Side-chain variants of a minibinder against phosphoenolpyruvate–glycerone phosphotransferase

A methionine near the end of a helix offered its flexible, nonpolar side chain to two binder helices at once. It belonged to the target, phosphoenolpyruvate–glycerone phosphotransferase from Bacillales, and lay in a largely helical site that mixed hydrophobic and acidic residues.

The target sequence was: MDKVGIVLVSHSYDIVKGLKTLLNQVQPDVQIAIAGGDNGGIGTSAPAIMEAIESVYSEKGVVVLFDLGSALLNTEMAFEMLGEDRRIQIADAPLVEGAYAGVVEAGFGNSIEEVVEACENARHVKKINR

The 64-residue minibinder started as: LRELIRETAEALDQVRDPQFKHLYEQLLEVVRKAAAEGDDRRAEDIARRVLRRARRQLREEAAQ

This is the structural model for those sequences.
Amino acid sequence: MDKVGIVLVSHSYDIVKGLKTLLNQVQPDVQIAIAGGDNGGIGTSAPAIMEAIESVYSEKGVVVLFDLGSALLNTEMAFEMLGEDRRIQIADAPLVEGAYAGVVEAGFGNSIEEVVEACENARHVKKINR
Amino acid sequence: LRELIRETAEALDQVRDPQFKHLYEQLLEVVRKAAAEGDDRRAEDIARRVLRRARRQLREEAAQ
Repeated sequence: MDKVGIVLVSHSYDIVKGLKTLLNQVQPDVQIAIAGGDNGGIGTSAPAIMEAIESVYSEKGVVVLFDLGSALLNTEMAFEMLGEDRRIQIADAPLVEGAYAGVVEAGFGNSIEEVVEACENARHVKKINR
Repeated sequence: LRELIRETAEALDQVRDPQFKHLYEQLLEVVRKAAAEGDDRRAEDIARRVLRRARRQLREEAAQ
């Protein structure tokens, strides 16, 4: 029953809220949490990322994706504050394509490592088959 | 716990980089909220991690 949890991080709350809505339709059994904005404005918040991770955490672990690289500092800080023994990984992938691939893989009940790999393989998928 | 929170607040007050100072202040608020809710173990764990991180920041700032 437990599946890898997915956390979506963006400087914009609206970006991750819309993405969560899309992904819930695709994989309703995968737990998805979002962290977007800082005090209601544009930005990222390590406490919000921590809360999002905790809300979907299980022994299967959590994979975190973000859109802009400037979210990395707050994401890594959130990881550090949650403790080194937690199963939490960042997938370095385009947010939308990576998260889509990740929730599909998580929906199969696969491991955190397989979910991260699926996310990161999205870097290579072309939208236009030429 | 109270003394750990005080020590953490003193360390982060010395941090010069505004981005990191803001970050550590946000994390200390997580600690204070956990303590107020009676979750002393969570509050203590996070406070120790913030303090350790803030002290590393201060050493790096002193080196440059």

All structures and effects came from comparing computed models, and none was measured. The binder met the target through its second and third helices. Each variant was made from the running best, initially the starting design, and compared with it.

The first variant had leucine in place of Arg49, a residue of the binder's third helix that lay against target Met81 and hydrogen-bonded to its backbone. The mutation seemed to diminish predicted affinity greatly. The model could no longer place the binder reliably. Leucine can cover a methionine, but its side chain cannot donate a hydrogen bond, so the loss of that polar anchor was a likely cause.

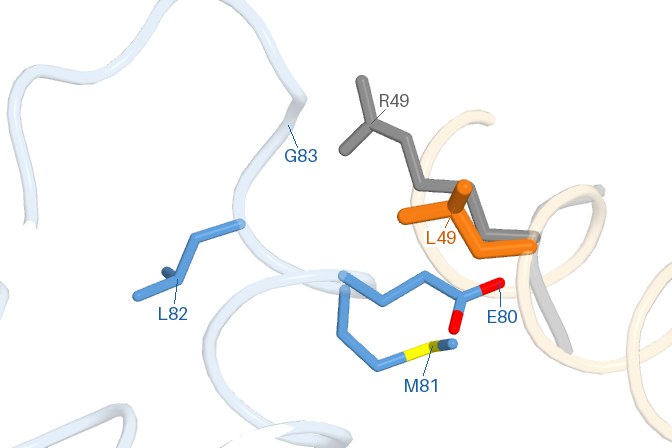
Leucine in place of Arg49 is overlaid on the earlier pose near target Glu80, Met81, Leu82 and Gly83, with the old side chain gray, the new one orange and target residues blue. Here and below, any dashes link polar atoms that lie close in one sampled model; a bond that most other predictions lack is treated as absent in the text.

The next variant combined tyrosine in place of Leu27 with methionine in place of Arg42. Leu27, in the second helix, had touched target Pro47, Met77 and Met81, while Arg42, in the third, had formed a salt bridge with target Glu54. Given both mutations, the model expected much weaker binding. No dependable pose emerged. Crowding by the tyrosine ring, loss of the charge pair, or both could have been responsible.

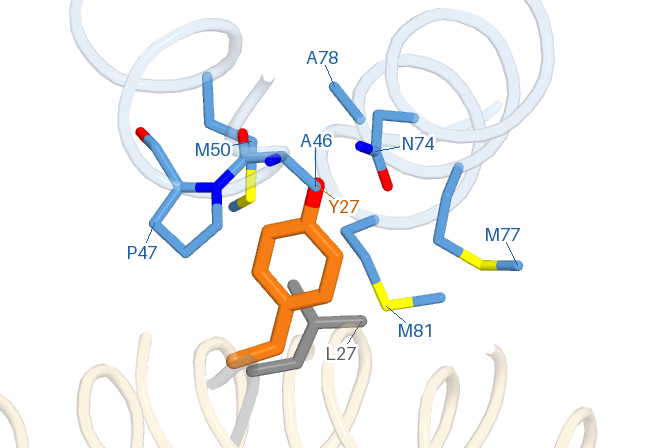
Tyrosine in place of Leu27 is overlaid on the earlier pose among target residues including Pro47, Met77 and Met81.

Asparagine was then tried in place of His22, which hydrogen-bonded from the second helix to Asp38 in a target loop. The predicted hold on the target became far looser, and the binder's placement was uncertain. Asparagine can also donate hydrogen bonds, but it is shorter and may have lacked the reach or geometry to engage the aspartate.

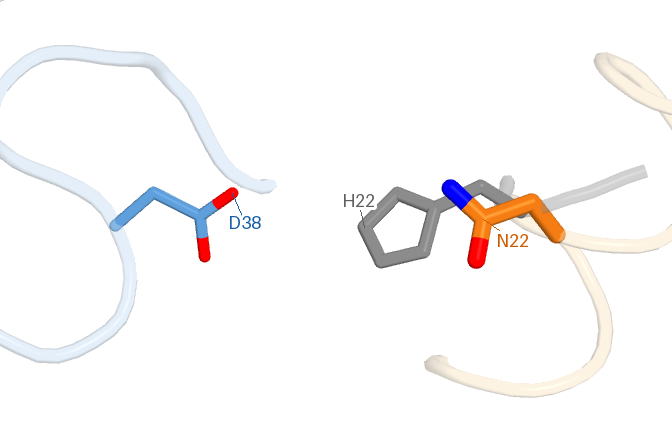
Asparagine in place of His22 is shown with target Asp38.

One position along, isoleucine went in place of Leu23, which had rested on target Met77. For this variant, the computed affinity improved, and it became the running best. Ile23 touched target Leu73 and Asn74 as well as Met77. Elsewhere, binder Phe20 and Tyr24 gained contact with target Met77, and binder Ile46 with target Met50. Moving the branch one carbon nearer the backbone changed shape without changing size, and apparently let the two surfaces settle together more closely.

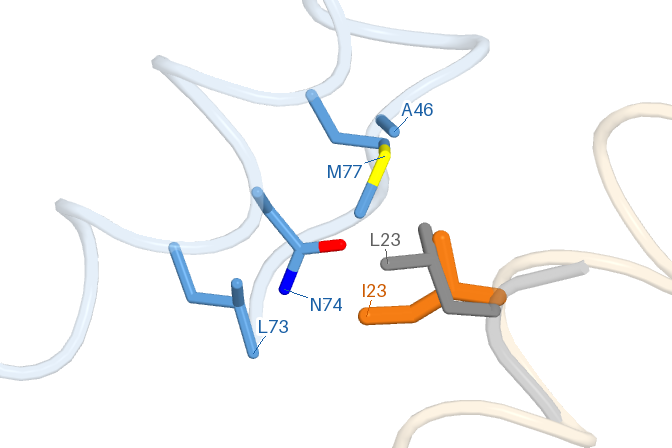
Isoleucine in place of Leu23 is shown with target Ala46, Leu73, Asn74 and Met77.

With Ile23 retained, leucine was put in place of Arg56, a third-helix residue that formed a salt bridge with target Glu80. This seemed to leave predicted affinity about intact, and the mutation was not kept. Leu56 made no lasting contact with the target. Binder Arg53 also paired with Glu80, which may have made the second bridge dispensable.

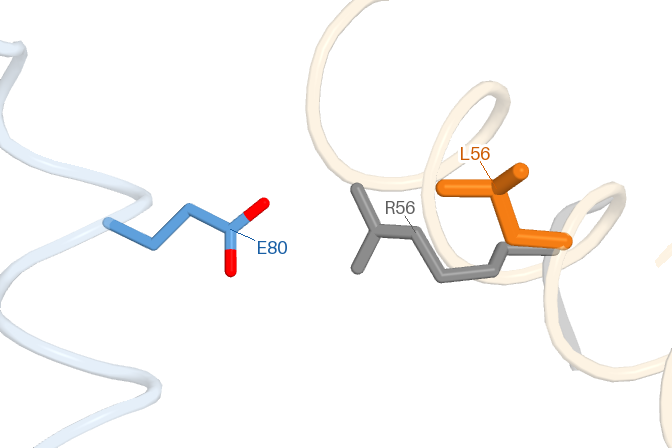
Leucine in place of Arg56 is shown with target Glu80.

Another variant carried glutamate in place of Gln19, which leaned on target Leu73 from the second helix. Given this mutation, the model expected diminished binding, so glutamine stayed. Glu19 still touched Leu73, although binder Phe20 lost contact with target Met77. A new negative charge may have been unwelcome near an acidic target surface, but the contacts showed no particular repelling partner.

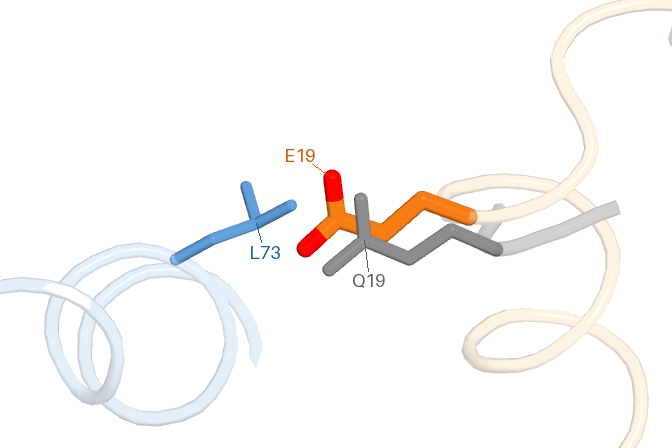
Glutamate in place of Gln19 is shown with target Leu73.

Farther along that helix, phenylalanine went in place of Val30, which sat against target Pro47. The modelled hold was looser, and valine was retained. The ring kept the Pro47 contact and reached target Met50 and Glu51 as well. Touching more residues need not mean fitting better, and the extra bulk perhaps strained the packing or shielded the glutamate from water.

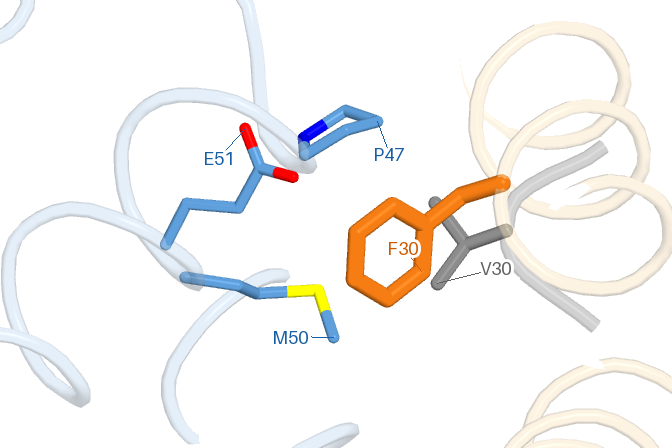
Phenylalanine in place of Val30 is shown with target Pro47, Met50 and Glu51.

In the third helix, leucine was tried in place of Val50, which touched target Met81. Predicted affinity improved for this variant, making it the running best. Leu50 still lay on Met81, and binder Arg49 gained contact with target Gly83, while binder Phe20 and Tyr24 eased away from target Met77. The longer aliphatic side chain probably filled the space beside Met81 more completely.

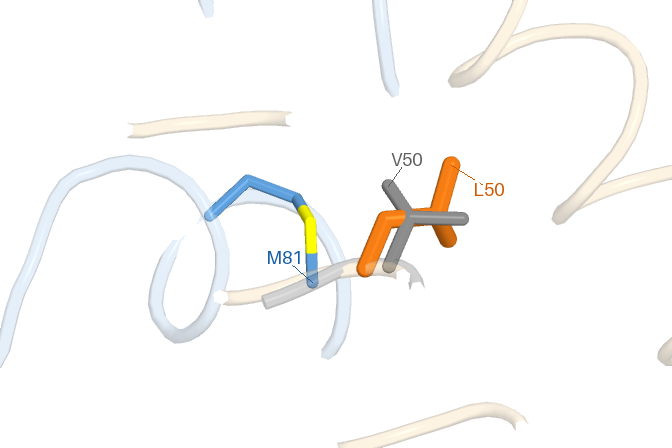
Leucine in place of Val50 is shown with target Met81.

The design carrying Ile23 and Leu50 next received glutamine in place of Arg6 and glutamate in place of Gln26. Arg6, in the first helix, had no stable target contact, whereas Gln26, in the second, hydrogen-bonded to target Asp38 and touched Pro47. Together the mutations seemed to leave computed affinity much as it was, and neither was kept. Gln6 stayed out of the interface. Glu26 still touched Pro47 but exchanged the hydrogen bond for a like charge near Asp38. The contacts did not explain why this cost so little.

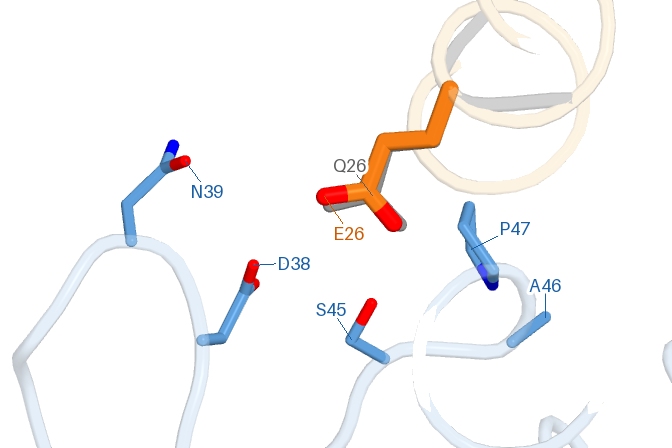
Glutamate in place of Gln26 is shown with target residues including Asp38 and Pro47.

A further pair comprised isoleucine in place of Leu12 and phenylalanine in place of Tyr24. Leu12, in the first helix, had no regular partner on the target, and Tyr24, in the second, only grazed target Met77. Given the pair, the model expected improved binding, and both mutations entered the running best. Phe24 now rested against Met77, binder Phe20 regained its contact there, and Ile12 remained outside the interface. A ring without a hydroxyl plausibly suited the methionine better, but Ile12 could have adjusted the binder's own packing, so neither mutation could be credited alone.

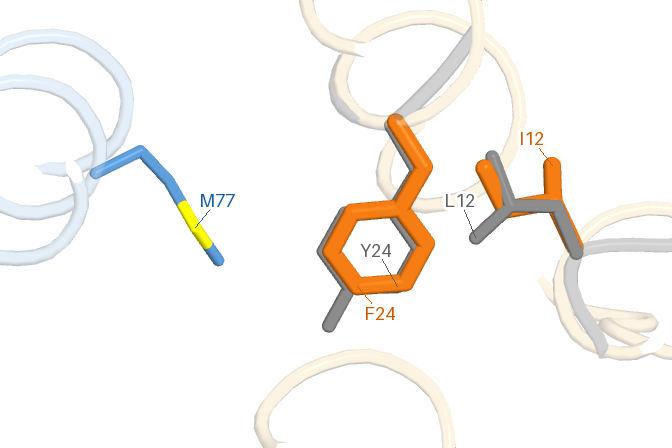
Phenylalanine in place of Tyr24 and isoleucine in place of Leu12 are shown with target Met77.

Arginine was then put in place of Gln19, the neighbor of target Leu73. The predicted hold was neither appreciably tighter nor looser, and the running best stood. Arg19 also touched Leu73. Glutamine, glutamate and arginine all offer methylene groups for such a contact, so the earlier penalty for glutamate more likely reflected its negative charge.

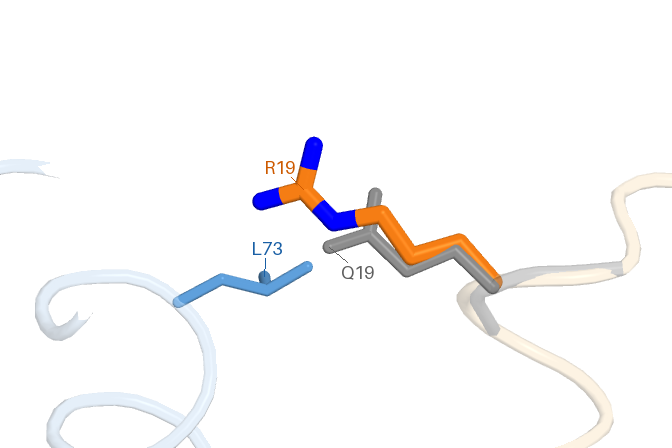
Arginine in place of Gln19 is shown with target Leu73.

Glutamate in place of Gln26 was also examined alone, altering the side chain that bonded to target Asp38 and lay on Pro47. For this variant, the modelled affinity held roughly steady, and glutamine was kept. Again the Pro47 contact survived and like charges came close together. Packing against the proline may have mattered more here than the hydrogen bond, with water perhaps screening the charges.

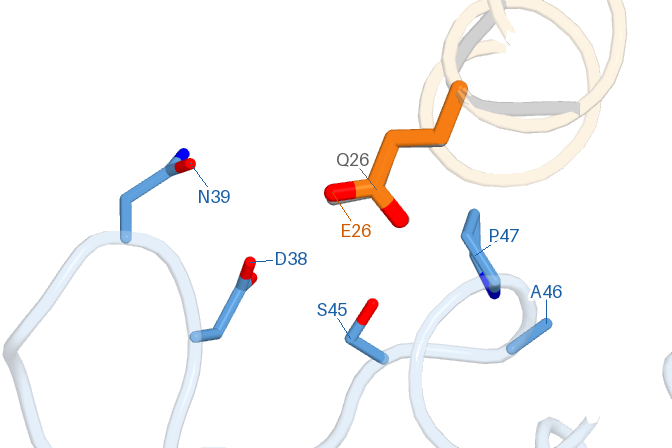
Glutamate in place of Gln26 is shown with target Asp38, Asn39, Ser45, Ala46 and Pro47.

The following variant had glutamate in place of Arg42 and proline in place of Arg56, whose salt bridges ran to target Glu54 and Glu80, respectively. The combination seemed to diminish predicted affinity and was set aside. Glu42 faced the like charge of Glu54, and Pro56 had no persistent target contact. Binder Ile46 also left target Met50, and binder Arg49 lost a hydrogen bond it had by then formed to the backbone of target Leu82. Since leucine had been tolerated at position 56, charge repulsion at 42 or distortion of the helix by proline seemed likelier causes than the missing bridge to Glu80.

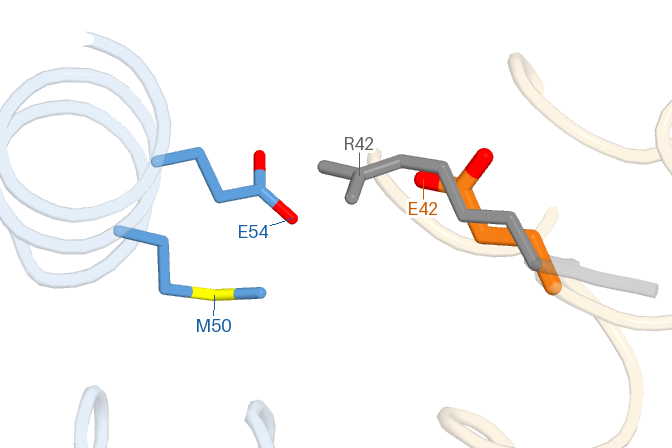
Glutamate in place of Arg42 is shown with target Met50 and Glu54.

Next came tryptophan in place of Leu27, which in the running best touched target Ala46, Pro47 and Met81. Given this mutation, the model expected greatly diminished binding, and leucine remained. Trp27 reached target Ala46, Met50, Met77, Ala78 and Met81 but left Pro47. Binder Gln26 gained a hydrogen bond to the backbone of Ala46, yet binder Phe20, Ile46 and Arg49 lost their respective links to target Met77, Met50 and Leu82. The large ring probably acted as a wedge, a reading consistent with the earlier variant that contained tyrosine here.

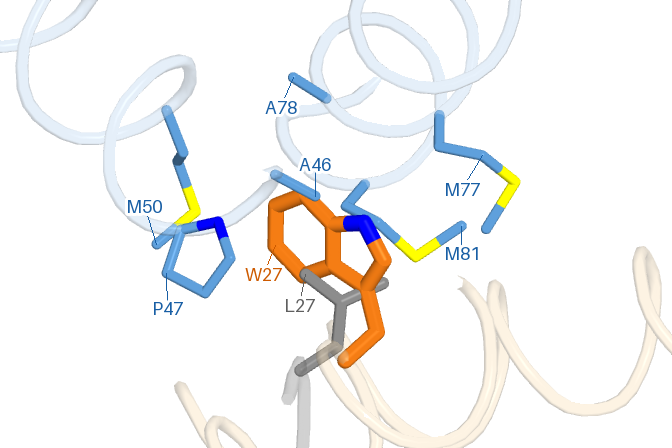
Tryptophan in place of Leu27 is shown with target Ala46, Pro47, Met50, Met77, Ala78 and Met81.

Alanine in place of Glu7 was combined with leucine in place of Phe20. Glu7, in the first helix, had no steady partner on the target, while Phe20 covered target Leu73 and Met77. The computed hold was about as tight as before, and neither mutation was carried forward. Ala7 stayed clear of the interface, and Leu20 touched only Leu73. A smaller hydrophobic side chain apparently sufficed at position 20, at least in this pairing.

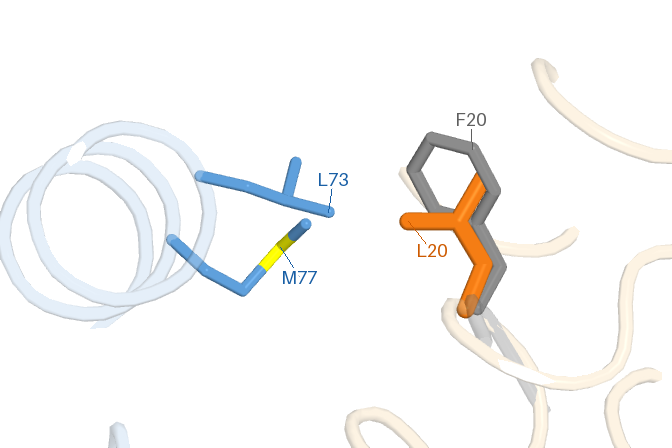
Leucine in place of Phe20 is shown with target Leu73 and Met77.

Arginine was tried in place of Ile23, which nestled against target Leu73, Asn74 and Met77. For this variant, predicted affinity declined, and isoleucine stayed. Arg23 still touched Leu73 and Met77 and hydrogen-bonded to Asn74, but binder Gln19 lost contact with Leu73 and binder Arg53 with Met77. The new bond probably did not repay the cost of fitting a long, charged side chain into a mostly nonpolar patch.

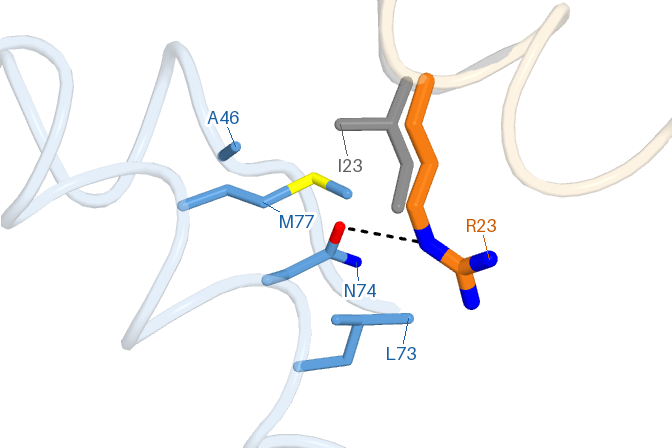
Arginine in place of Ile23 is shown with target Ala46, Leu73, Asn74 and Met77.

The best design overall carried isoleucine in place of Leu12, isoleucine in place of Leu23, phenylalanine in place of Tyr24 and leucine in place of Val50. It was predicted to bind far better than the starting design, and its interface was modelled with confidence.

Its sequence was: LRELIRETAEAIDQVRDPQFKHIFEQLLEVVRKAAAEGDDRRAEDIARRLLRRARRQLREEAAQ

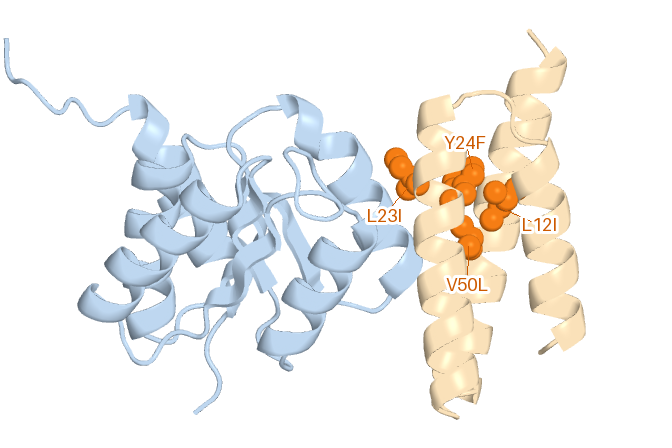
The whole final complex is shown with the target pale blue, the binder pale orange and the side chains that differ from the start as orange spheres.

Taken together, the predictions favored a closely fitted hydrophobic face over target Pro47, Met50, Leu73, Met77 and Met81. On the binder, this meant aliphatic side chains of modest size, with isoleucine at 23, leucine at 27 and 50, and valine at 30, supported by Ile46. Phenylalanines at 20 and 24 covered target Met77, although leucine was tolerated at 20 in a paired variant and the gain with Phe24 was seen only alongside Ile12.

Around that face, the predictions favored keeping binder His22 for its hydrogen bond to target Asp38, and binder Arg49 for its bonds to the target backbone at Met81 and Leu82. Binder Arg42 and Arg53 complemented target Glu54 and Glu80, though neither was tested alone, while positions 26 and 56 allowed some variation. The features to avoid, as modelled, were large aromatic rings at binder positions 27 and 30, arginine at 23, glutamate at 19, and the combination of glutamate at 42 with proline at 56.